The target is a bacterial carboxymuconolactone decarboxylase family protein.

Target sequence: SDTALGNYLAFQNAKTTFSNKEKQAVNLVVSQVNECLYCQSAHTLLGKLNGLTEEQTIEIRKGSASFDKRLDVLVTLAKEITAKKGFASTEA

Starting binder sequence: DEESEAEALKKLAKEILKDLFAYLKEEFASMEKLIDESGADPEEKENMKRKYREQFERIFERIFELLEELQ

Nothing here was measured in a laboratory: both the structures and the effects of substitutions are computed predictions.

Q: In the starting binder, Tyr23 lies against target Phe18, Lys23, Val26 and Asn27 and hydrogen-bonds to Asn27, while Phe60 makes no lasting contact. What does Y23E/F60L do?

A: It is predicted to weaken binding, so the starting binder remains the working design. The variant cannot be placed reliably on the target. Glutamate probably cannot replace the ring's broad packing, though F60L may contribute.

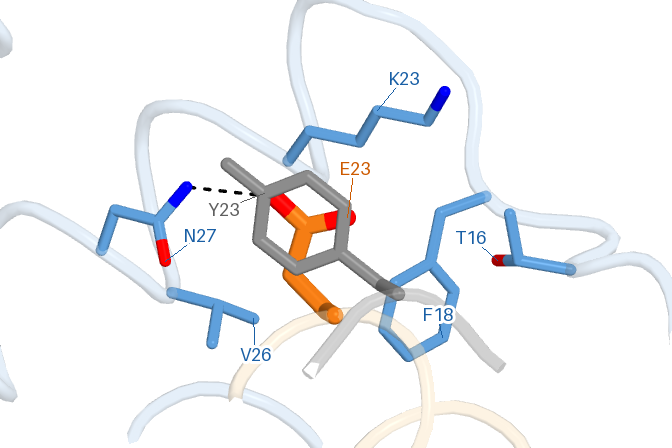
Y23E with target Phe18, Lys23, Val26 and Asn27, showing the old side chain in gray, the new in orange and the target in blue. The close-ups each come from a single predicted structure, whose polar contacts are dashed; the description keeps to bonds found in a majority of the models.

Q: Neither Glu26 nor Glu69 of the binder consistently meets the target. What happens when E26K/E69R reverses their charges?

A: Predicted affinity is about the same, and the pair is not kept. Lys26 only brushes target Thr16, and Arg69 target Ser89, while binder Ala22 loses target Ala14. Both substituted positions seem peripheral.

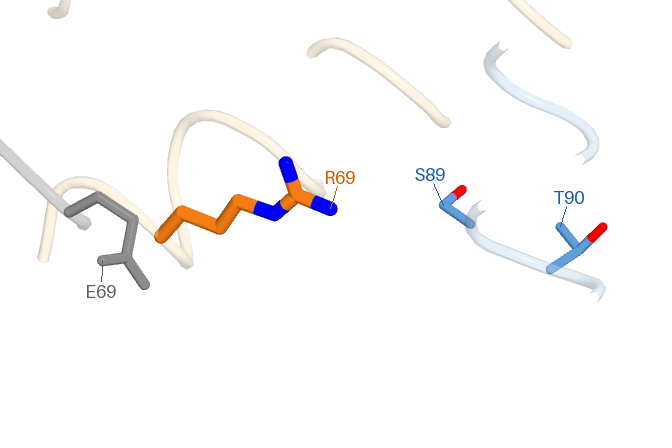
E69R with target Ser89 and Thr90.

Q: Binder Leu12 rests on target Val73, Leu66 grazes target Ile81, and Glu65 has no regular partner. How does L12E/E65I/L66I fare?

A: Predicted binding is weaker, and no dependable arrangement emerges. A charge against nonpolar Val73 is a plausible cause, but this trial does not isolate it.

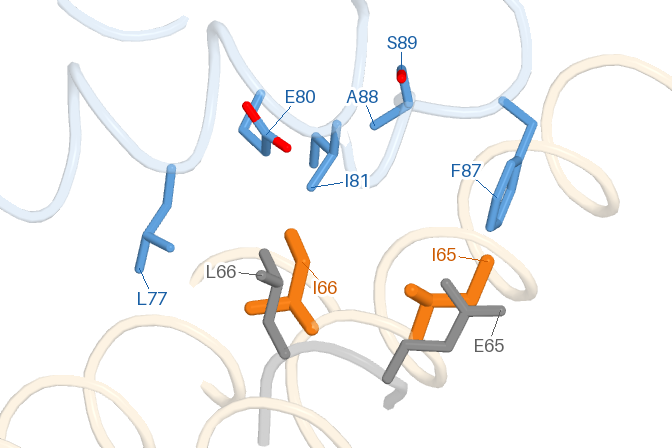
L66I and E65I with target Leu77, Glu80, Ile81 and Phe87.

Q: What about E15N/E61K, where binder Glu15 just reaches target Arg70 and Glu61 holds no contact?

A: The pair is predicted to be tolerated, leaving the working design unchanged. Neither new residue engages the target, and there was apparently little to lose.

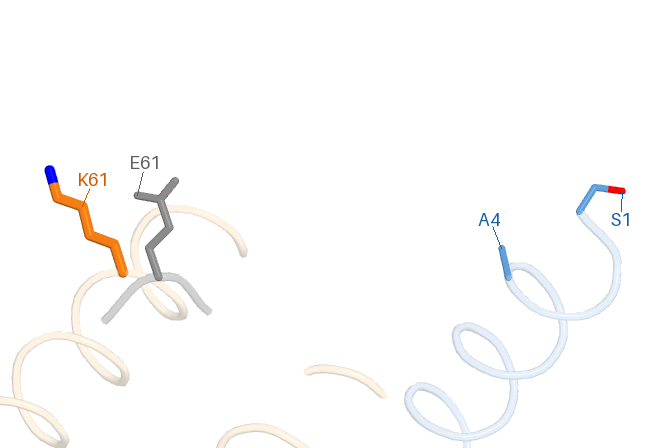
E61K with target Ser1 and Ala4.

Q: L12W/L24M replaces the binder leucine on target Val73 and another that skims target Val26 and Ile81. What follows?

A: Predicted affinity is lower, and the binder's placement becomes uncertain. Both trials replacing Leu12 fare poorly, suggesting a preference for a medium-sized nonpolar side chain, although each includes other substitutions.

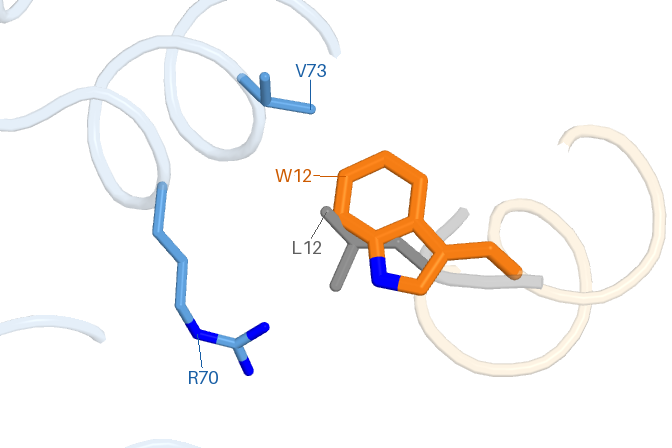
L12W with target Arg70 and Val73.

Q: Binder Arg62 lies along target Ile81 and Lys85 and hydrogen-bonds to the backbone of target Ala83. What does R62F do alone?

A: It is predicted to be damaging, with no trustworthy structure to inspect. Arginine offers a flexible stem and a tip that donates hydrogen bonds, a combination that phenylalanine presumably cannot imitate.

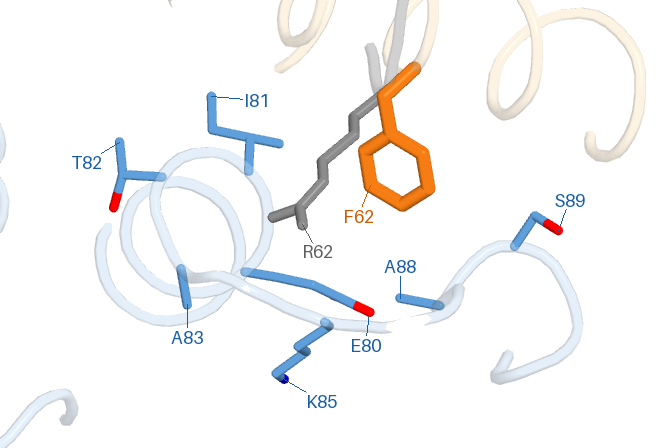
R62F, laid onto the earlier design's pose, with target Glu80, Ile81, Ala83 and Lys85.

Q: F21Y/R62L/E69Q changes that same arginine, the unengaged Glu69, and binder Phe21, which meets target Tyr8 and Phe11. What is the result?

A: Predicted binding is weaker, and the new contacts cannot be assigned. Leucine, like phenylalanine, lacks arginine's charged tip, which could explain both outcomes at position 62.

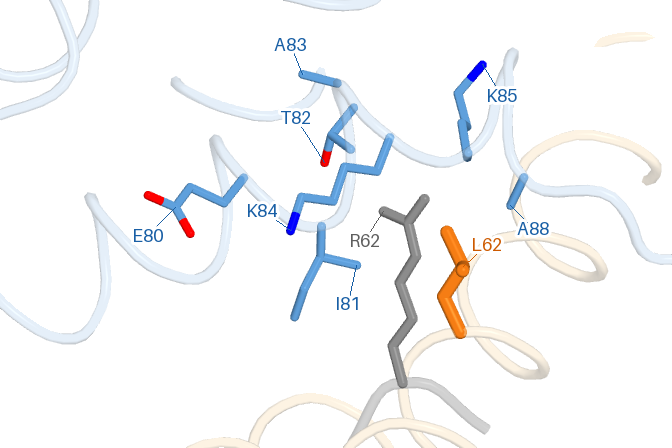
R62L with target Glu80, Ile81, Ala83 and Lys85.

Q: Binder Leu17 sits against target Leu77, while Glu65 stays free of the target. How does L17K/E65D compare?

A: These substitutions are predicted to weaken binding and leave the complex poorly defined. Since E65D is conservative, the likelier cause is a charge introduced into the contact between two leucines.

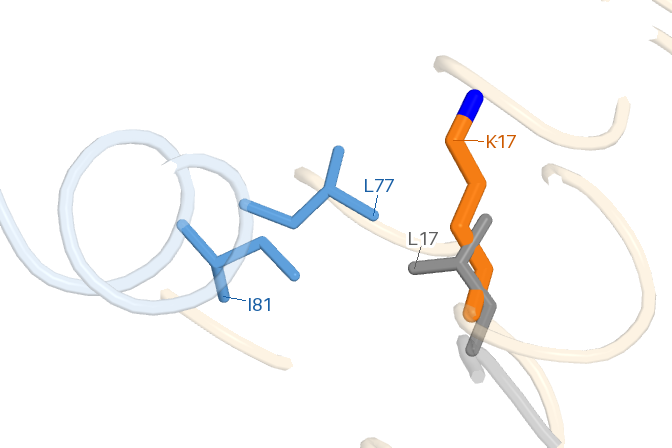
L17K with target Leu77 and Ile81.

Q: Binder Ala13 lightly touches target Val73 and Leu77. What does A13K do?

A: It is predicted to strengthen binding and enters the working design. Lys13 lies against Leu77, probably using its hydrocarbon stem to cover surface that alanine hardly reaches while its charge stays in water.

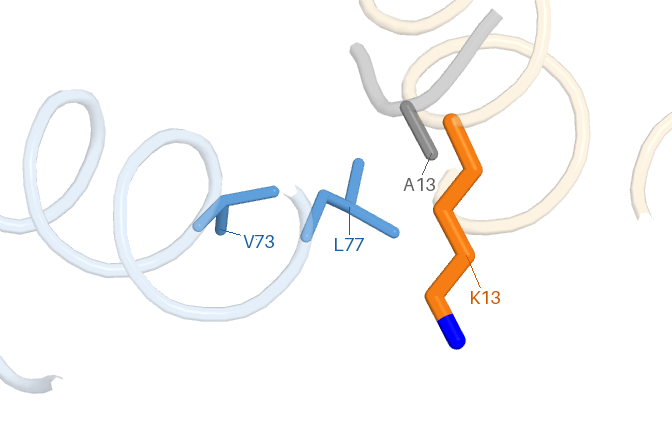
A13K with target Val73 and Leu77.

Q: Binder Ile59 contacts target Ile81 and Thr82, and Lys51 has no stable partner. What comes of K51R/I59M?

A: Predicted affinity is higher, and both are carried forward. Met59 rests on Thr82, Arg51 remains unengaged, and binder Leu17 and Ala22 pick up contacts with target Leu77 and Thr16, respectively. Flexible methionine may let the helices settle better, but the credit cannot be divided.

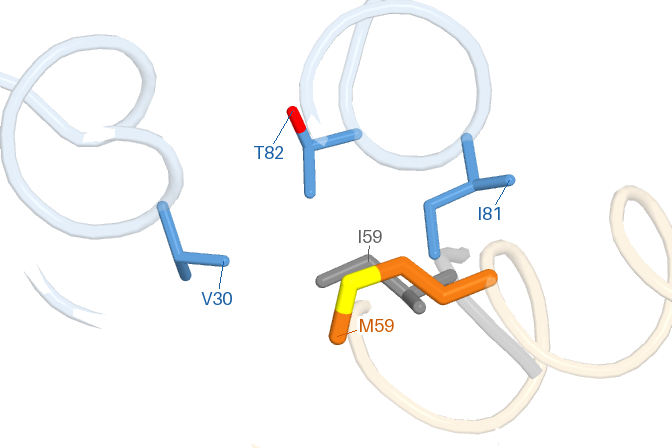
I59M with target Val30, Ile81 and Thr82.

Q: Binder Leu34 and Phe56 make no sustained contact with the target. What is the effect of L34F/F56Y?

A: The pair is predicted to be advantageous and joins the working design. Neither new side chain holds a target contact in this structure, so the contacts do not explain the gain.

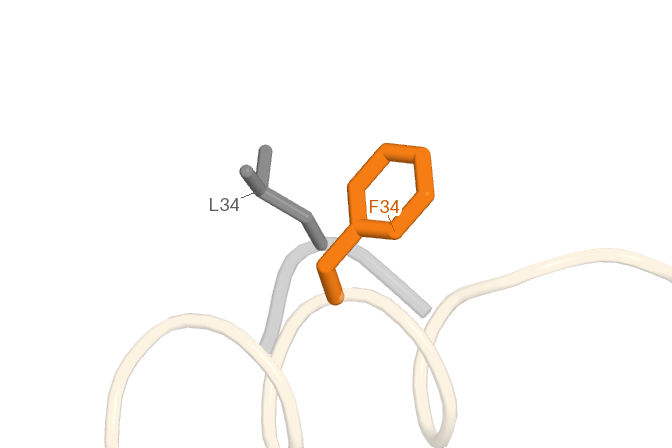
L34F, with no target residue close enough to draw.

Q: Binder Leu17, Phe21 and Leu66 now touch target Leu77, Phe11 and Glu80, respectively. How does L17V/F21Y/L66K fare?

A: Predicted binding is essentially unchanged, and the set is not adopted. The binder shifts: Val17 keeps Leu77, Tyr21 disengages, and Lys66 meets Leu77 and forms a salt bridge with Glu80. That gain may be offset as binder Glu69 nears the like-charged Glu80 and binder Asp19 loses a hydrogen bond to the backbone of target Thr17.

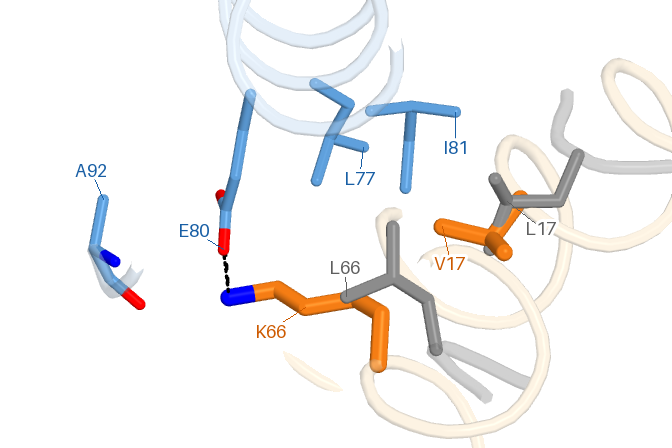
L66K and L17V with target Leu77, Glu80 and Ile81.

Q: Binder Lys13 covers target Leu77, Gln55 hydrogen-bonds to target Asn34, and Met59 now spans target Ile81 and Thr82. What does K13F/Q55Y/M59N do?

A: Predicted affinity is far lower, with no reliable placement of the binder. Short, polar asparagine seems a poor stand-in for methionine, and the new rings may crowd their sites. Any of these could be responsible.

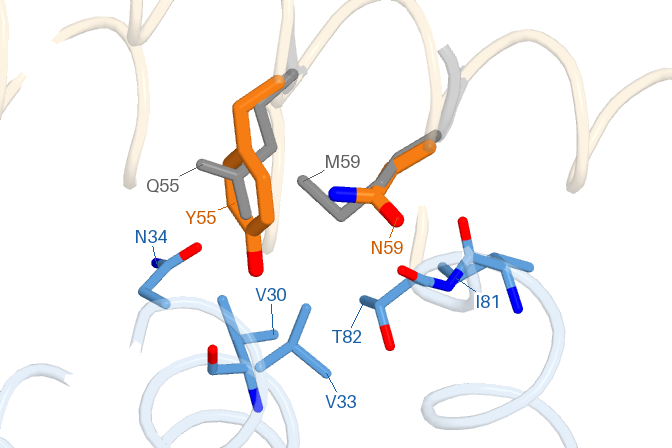
M59N and Q55Y, laid onto the earlier design's pose, with target Val30, Asn34, Ile81 and Thr82.

Q: Binder Met31 has no persistent target contact. What happens with M31F?

A: It is predicted to be tolerated but is not retained. Phe31 finds no partner either, so the ring apparently adds nothing to the interface.

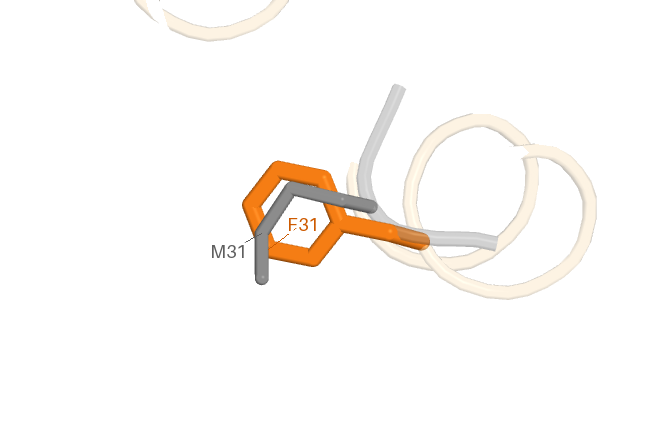
M31F, with no target residue near enough to show.

Q: Binder Asp19 touches target Thr16 and Phe18 and hydrogen-bonds to target Thr17, Gln55 bonds to target Asn34, and Phe64 leans on target Phe11. What about D19Q/Q55V/F64P?

A: Predicted binding is stronger, and all three enter the working design. Gln19 hydrogen-bonds to both Thr16 and Thr17 while staying against Phe18, Val55 meets target Thr82, and Pro64 has no steady partner. Binder Glu15 gains a salt bridge to target Arg70, and the backbone of binder Phe34 bonds to target Tyr38, although some packing on target Leu74 and Leu77 is lost. Glutamine's longer reach may suit the target loop. Proline usually disrupts helices and may simply be carried by its companions.

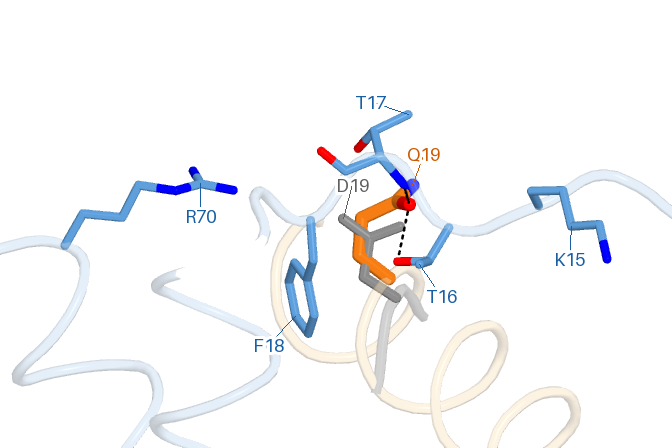
D19Q with target Thr16, Thr17, Phe18 and Arg70.

Q: Binder Phe34 now nestles against target Tyr38, Cys39, Ala42 and His43, and Arg51 against target Asn34. What does F34L/R51A do?

A: It is predicted to weaken binding greatly. Leu34 loses hold of the patch, Ala51 scarcely reaches Asn34, and the salt bridge to target Arg70 disappears. The smaller side chains probably leave this end of the interface uncovered.

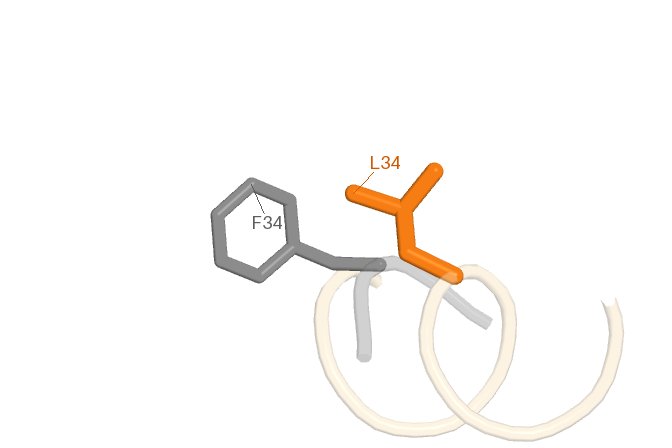
F34L, with the old binder laid onto the new pose and no target residue close enough to draw.

Q: L9Q/F34Y/I63L alters the same phenylalanine, along with binder Leu9, which grazes target Val73, and Ile63, which rests on target Ile81. What results?

A: Predicted affinity is much lower, so the working design stands. The binder shifts, and Tyr34 contacts and hydrogen-bonds to target Tyr38 but loses the rest of the patch. Gln9 is unengaged, Leu63 keeps Ile81, and the salt bridge is again lost. The added hydroxyl may fit poorly where a plain ring sits well, though it is not tested alone.

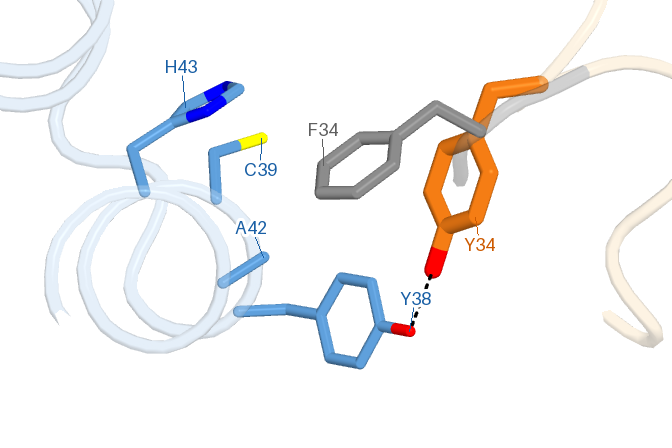
F34Y with target Tyr38, Cys39, Ala42 and His43.

Q: Which design is best overall?

A: The one carrying A13K/D19Q/L34F/K51R/Q55V/F56Y/I59M/F64P, which has a confidently modelled interface and far stronger predicted binding than the start.

Final binder sequence: DEESEAEALKKLKKEILKQLFAYLKEEFASMEKFIDESGADPEEKENMKRRYREVYERMFERIPELLEELQ

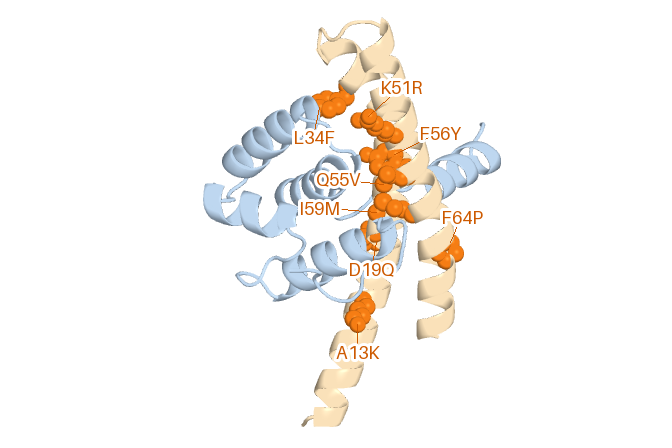
The whole final complex, with the target pale blue, the binder pale orange and side chains that differ from the start as orange spheres.

Q: What does this target want from a binder?

A: The predictions favor hydrocarbon cover for the target helix running from Val73 to Thr82, supplied by binder Leu12, Ile16, Leu17, Val55, Met59, Ile63 and the stem of Lys13. They also favor arginine at binder position 62, beside target Ile81, and aromatic rings at two sites: Tyr23 against target Phe18, Val26 and Asn27, and Phe34 against the patch around target Tyr38. Polar groups appear useful where they have partners, as binder Gln19 does in target Thr16 and Thr17, and binder Glu15 in target Arg70.

On the binder, the predictions argue against charge or great bulk at 12, lysine at 17, glutamate at 23, leucine or tyrosine at 34, a short polar residue at 59 and nonpolar replacements at 62. Only the preferences at 13 and 62 rest on single substitutions, and the others are inferred from grouped changes and modelled contacts.